# Side-chain swaps in a minibinder against a heme NO-binding protein

An arginine, with a tyrosine and a serine nearby, forms a polar patch in the largely hydrophobic site of this heme NO-binding protein from Planctomycetota. The binder is a 73-residue design that meets it with two helices. All structures and effects of sequence changes are computed rather than measured.

Target: MYGLINKAISGLVIQNFGTAAWQEICQAANLDTHEFVSMEQYPDSITYDLVGAASKVLDLPPEVILETFGRYWVEFVGQQNYGKLMDAAGGNLGDFLENLDEMHARIMLSYPKLIPPSFKLSNRTSQSMSLHYSSTRAGLEPLVVGLLRGLADRFEIRIDVQQEPDRDEHGAAVFNITIL

Starting binder: SSSKRKRAAYMAIYLLTFIPEFAMAKILLGLKAEESEDDDEDEEEIEEELEELDKMTKEAIDAFKDAIDEANQ

## Mutant 1

With isoleucine in place of Pro20 and leucine in place of Phe64, predicted affinity holds steady. In helix 1, Ile20 keeps target Trp73 and adds Phe69; in helix 2, Leu64 loses packing against target Met39 and Tyr82. These changes may offset each other, and the starting design stays.

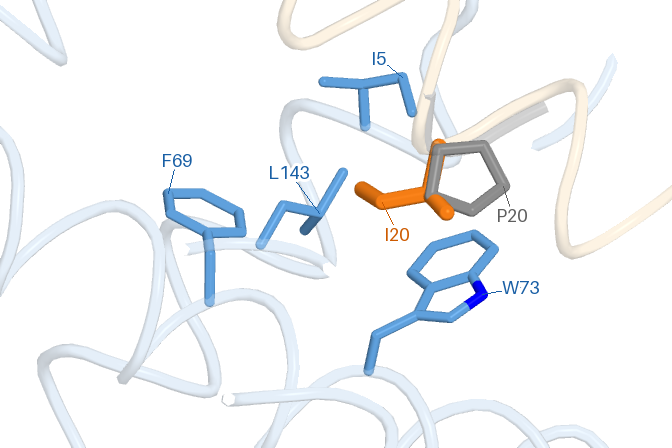
Isoleucine (orange) in place of Pro20 (gray), with target Ile5, Phe69, Trp73 and Leu143 (blue). Here and below, any dashes link polar atoms that lie close in one sampled model; some don't hold up in repeat predictions, and the text doesn't count them.

## Mutant 2

Lysine in place of Ile19, with isoleucine in place of Leu28, is predicted to be highly unfavorable for binding. Previously, Ile19 rests on target Trp73 and Leu28 grazes target Leu66 and Leu140. The mutant cannot be placed reliably, so a penalty for burying lysine's charge is only a conjecture.

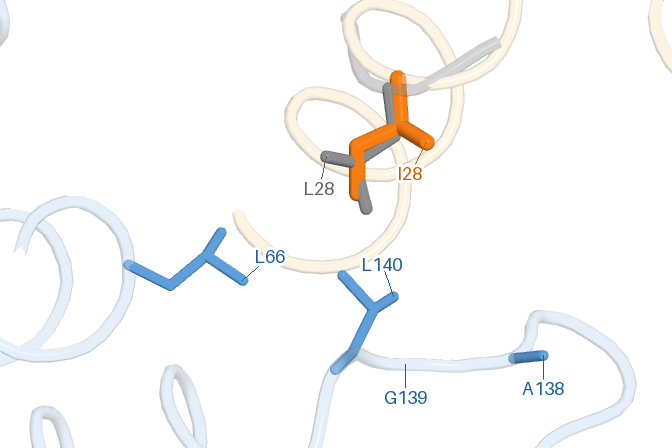
Isoleucine in place of Leu28, with target Leu66, Gly139 and Leu140.

## Mutant 3

After swaps to tyrosine in place of Glu21 and leucine in place of both Lys58 and Glu59, the binder is predicted to bind as before. Tyr21 gives up the salt bridge to target Arg137 but retains hydrogen bonds to target Tyr133 and Ser135, which may matter more. Leu58 stays peripheral, and Leu59 trades target Tyr111 for Lys113. None is kept.

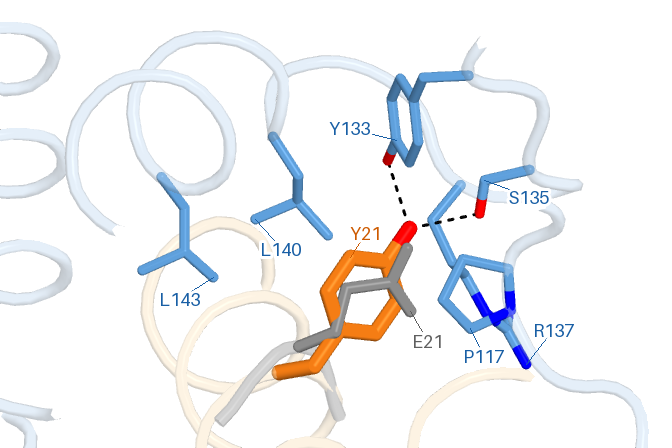
Tyrosine in place of Glu21, with target Tyr133, Ser135 and Arg137.

## Mutant 4

With tyrosine in place of Phe22, histidine in place of Leu28 and asparagine in place of Phe64, the binder likely ranks far below the best design so far. Phe22 originally meets target Leu114 and Arg137, and Phe64 meets target Met39 and Tyr82. Added polarity may suit these surfaces poorly, but no dependable structure emerges to show it.

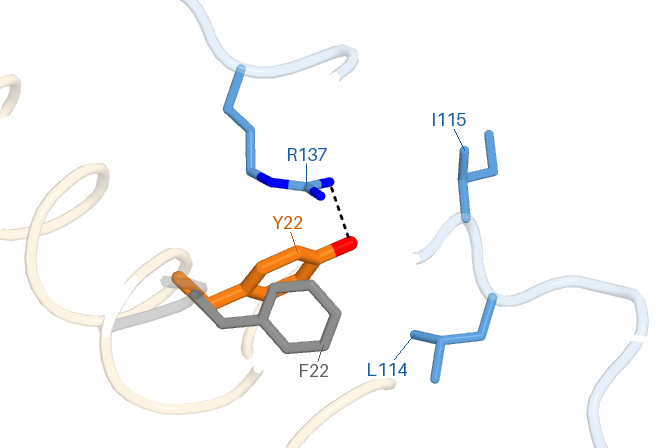
Tyrosine in place of Phe22, with target Leu114, Ile115 and Arg137.

## Mutant 5

In this binder, glutamine in place of Tyr10, valine in place of Met11, leucine in place of Glu21 and tyrosine in place of Met56 reduce predicted binding. Leu21 fits against target Pro117, Phe119, Leu140 and Leu143 but cannot hydrogen-bond to Tyr133 or Ser135, a plausible cost. Binder positions 10 and 11 also lose packing, while Tyr56 retains target Leu114.

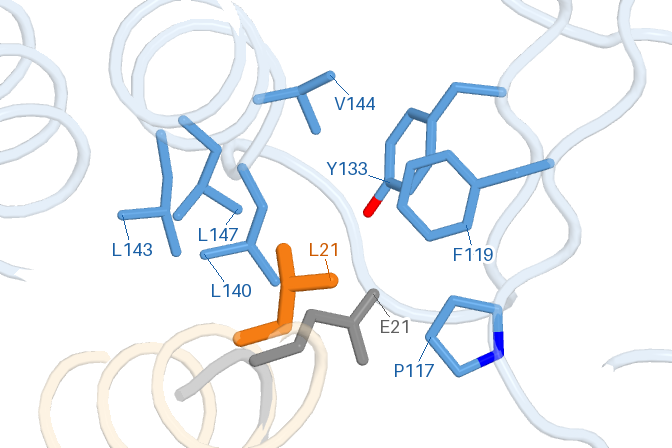
Leucine in place of Glu21, with target Pro117, Phe119, Tyr133 and Leu143.

## Mutant 6

With phenylalanine in place of Tyr14, valine in place of both Ile27 and Ile68, and aspartate in place of Lys58, the binder is expected to bind more tightly. Lacking the hydroxyl, Phe14 extends its packing from target Ile107 to Leu100, Met103 and His104. Asp58 hydrogen-bonds to target Tyr2 and Gln41, which lysine only brushes. Either gain could be responsible. Val27 retains only target Val51, and Val68 still meets target Tyr82. All four swaps carry forward.

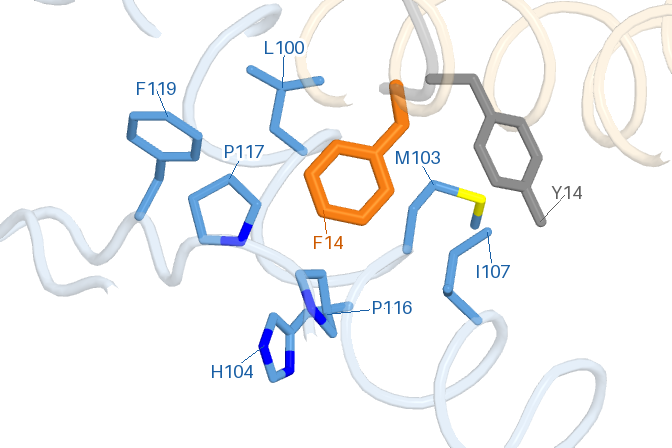
Phenylalanine in place of Tyr14, with the old binder overlaid on the new pose and target Leu100, Met103, His104 and Ile107.

## Mutant 7

With serine in place of Glu21, tyrosine in place of Phe22 and alanine in place of Val27, computed affinity falls sharply. Ser21 seems too short for the polar patch, losing the bonds to target Tyr133, Ser135 and Arg137. Tyr22 also leaves that arginine, and Ala27 hardly reaches target Val51.

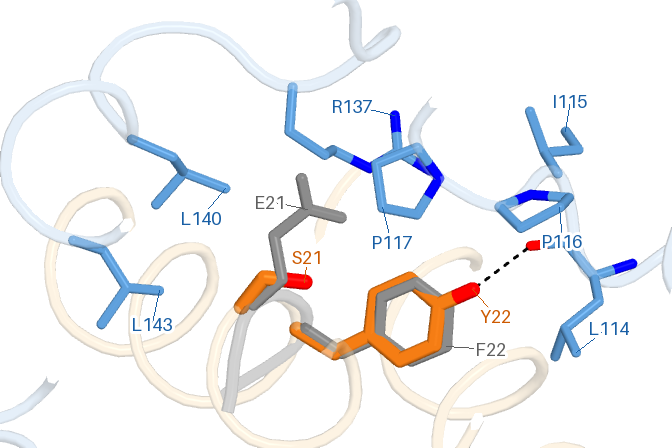
Serine in place of Glu21 and tyrosine in place of Phe22, with target Leu114, Arg137 and Leu140.

## Mutant 8

Glutamine in place of Phe14, isoleucine in place of Leu15, serine in place of Met24 and methionine in place of Ala63 are together strongly unfavorable for modelled binding. Ser24 hydrogen-bonds to target Arg137 but abandons Leu66, Phe69 and Leu143. Gln14 bonds to the backbone of target Leu100 but loses His104 and Ile107. Binder Ile15 and Met63 make no lasting contact. The new hydrogen bonds apparently cannot repay the lost packing.

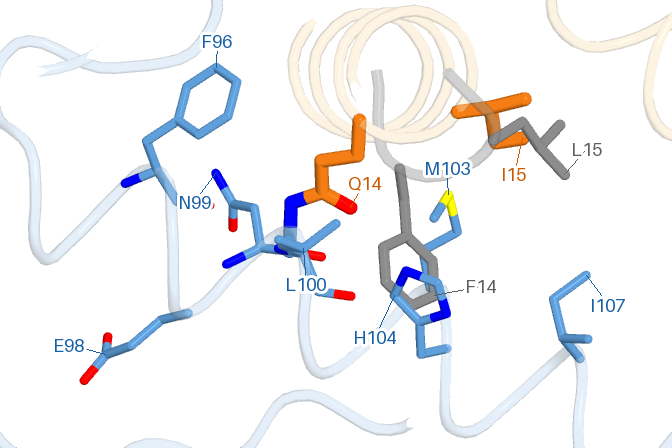
Glutamine in place of Phe14 and isoleucine in place of Leu15, with target Leu100, Met103 and Ile107.

## Mutant 9

After swaps to glutamine in place of Glu21, phenylalanine in place of Leu53 and alanine in place of Asp54, the binder is predicted to bind much more loosely. Neutral Gln21 keeps the hydrogen bond to target Tyr133 but loses Ser135 and the Arg137 salt bridge. That loss may outweigh any relief from removing a like charge near target Asp44. Phe53, like leucine, lies against target Arg137.

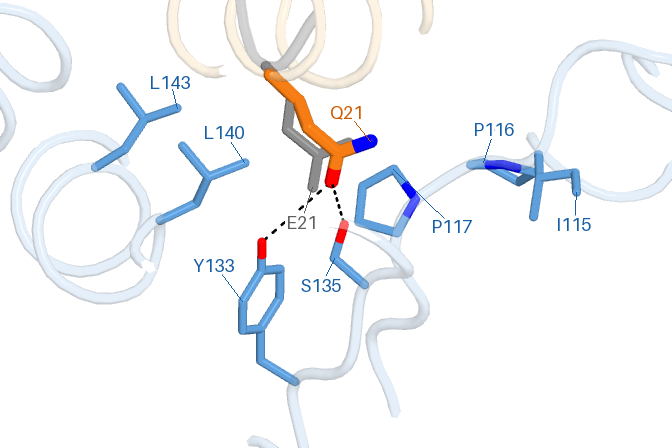
Glutamine in place of Glu21, with target Pro117, Tyr133 and Ser135.

## Mutant 10

With glutamate in place of Tyr10, leucine in place of Glu21, phenylalanine in place of Leu28 and glutamine in place of Asp58, the binder likely ranks below the best design so far. Leu21 again leaves the polar patch unpaired, and Gln58 drops the hydrogen bonds to target Tyr2 and Gln41. Binder positions 10 and 28 also pack less, so the cause may be shared.

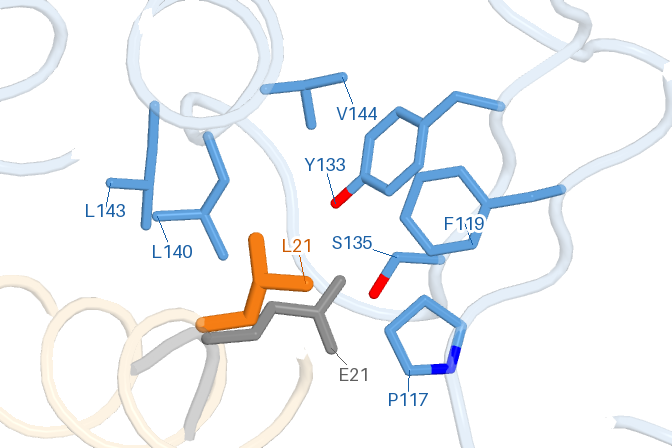
Leucine in place of Glu21, with target Phe119, Tyr133 and Ser135.

## Mutant 11

In this binder, glycine in place of Tyr10, tyrosine in place of Phe18 and arginine in place of Glu34 boost predicted binding. Arg34 turns repulsion from target Asp49 into a salt bridge and leans on target Tyr48, the likeliest source of the gain. Tyr18 keeps the same partners, while Gly10 gives up packing around target Ala88 and Met103. All three swaps are kept.

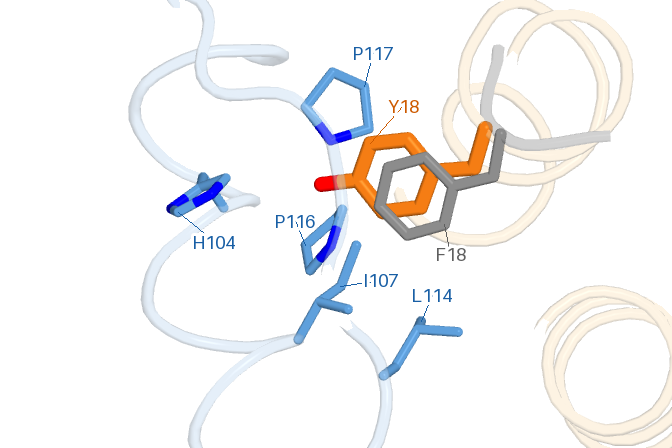
Tyrosine in place of Phe18, with target Ile107, Leu114, Pro116 and Pro117.

## Mutant 12

With leucine in place of Arg34, isoleucine in place of Ala60 and arginine in place of Lys65, the binder is expected to bind less tightly. Leu34 loses target Tyr48 and Asp49, which supports a role for positive charge here. In helix 2, Ile60 gains packing on target Leu114, while Arg65 slips from target Met39.

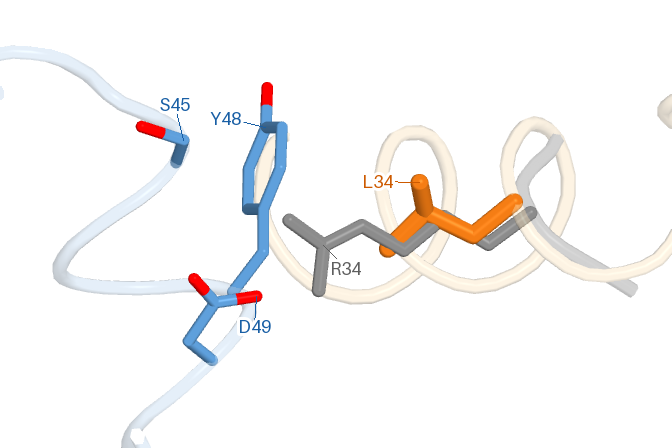
Leucine in place of Arg34, with target Ser45, Tyr48 and Asp49.

## Mutant 13

With threonine in place of Asp58 and leucine in place of Ile61, modelled affinity falls. Thr58 forfeits the hydrogen bonds to target Tyr2 and Gln41, and binder Leu61 and Phe64 both lose target Met39. Helix 2 probably sits less snugly as a result.

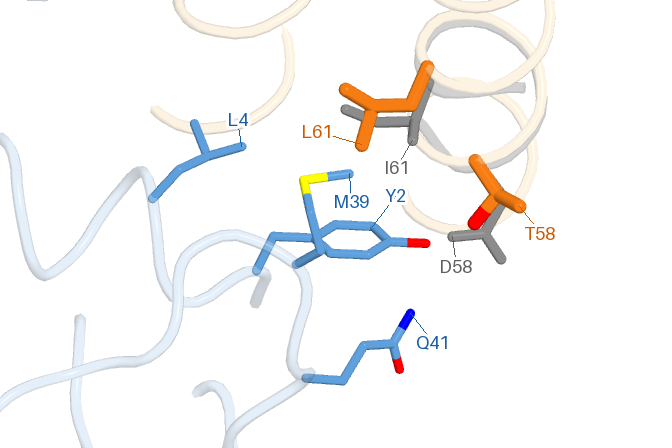
Leucine in place of Ile61 and threonine in place of Asp58, with target Tyr2, Met39 and Gln41.

## Mutant 14

Phenylalanine in place of Thr17, with alanine in place of Pro20, is predicted to be favorable for binding. Threonine touches target Leu100 and Phe119, whereas the larger ring reaches target Trp73, Phe96, Leu147 and Leu151, apparently filling a hydrophobic pocket. Ala20 keeps target Trp73 and may suit the helix better than proline. Both swaps carry forward.

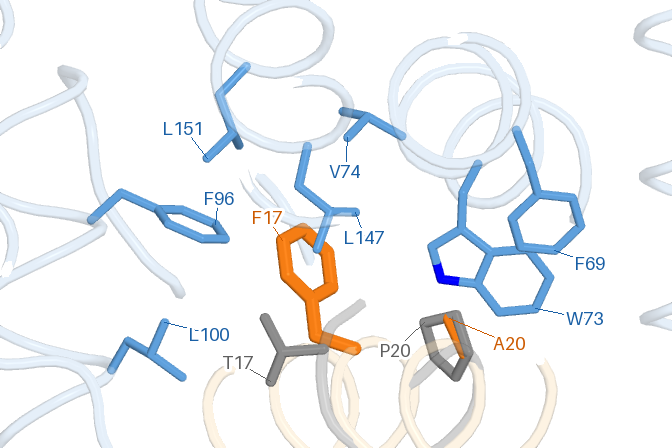
Phenylalanine in place of Thr17 and alanine in place of Pro20, with target Trp73, Phe96, Leu147 and Leu151.

## Mutant 15

After swaps to arginine in place of Lys6, tyrosine in place of Phe14, methionine in place of Lys26 and isoleucine in place of Glu59, the binder is predicted to bind more loosely. Met26 loses the salt bridge to target Asp44, and binder Glu21 loses its bridge to target Arg137. Tyr14 shifts from target Ala89 and Phe96 toward Pro116 and Pro117, and Ile59 trades target Tyr111 for Leu114. A new bridge from Arg6 to target Glu102 seems insufficient compensation.

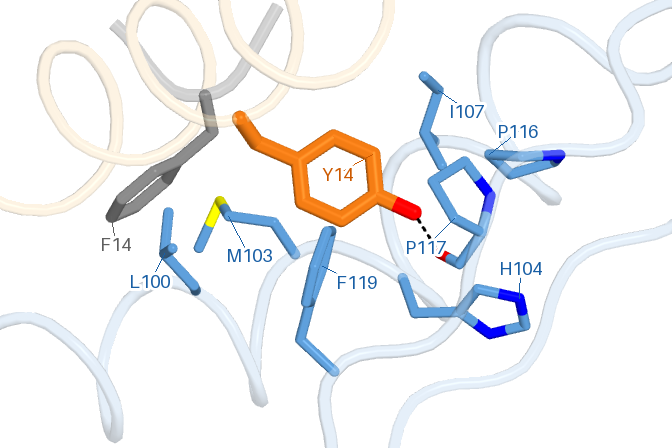
Tyrosine in place of Phe14, with target Leu100, Met103, Pro117 and Phe119.

## The final design

Mutant 14 is the best overall, combining its swaps with those of mutants 6 and 11. Its interface is confidently modelled, and it is predicted to bind far better than the starting design.

Final binder: SSSKRKRAAGMAIFLLFYIAEFAMAKVLLGLKARESEDDDEDEEEIEEELEELDKMTDEAIDAFKDAVDEANQ

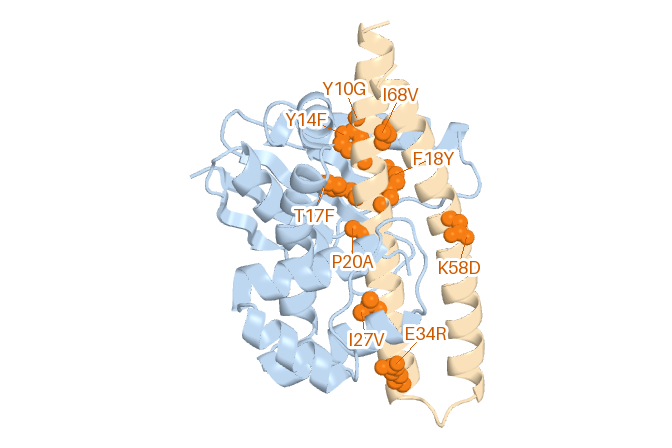
The final complex, with the target pale blue, the binder pale orange and side chains that differ from the start as orange spheres.

## What the target wants

No swap is tested alone, so the preferences at each position are inferences. Along helix 1, the predictions favor phenylalanine at 14, against target Phe96, Leu100 and Met103, and at 17, beside target Trp73 and Leu147. Binder Tyr18, Phe22, Met24 and Leu28 extend this packing. Position 21 appears to need hydrogen bonds to both target Tyr133 and Ser135: glutamate supplies them and pairs with target Arg137, while tyrosine seems tolerated.

Around this core, the predictions favor positive charges at binder positions 26 and 34, facing target Asp44 and Asp49. On helix 2, they favor Asp58 beside target Tyr2, with Ile61 and Phe64 against target Met39.

They disfavor designs with serine, glutamine or leucine at 21, and those with polar side chains at packing positions such as 14, 19, 22 and 24, even where new hydrogen bonds form.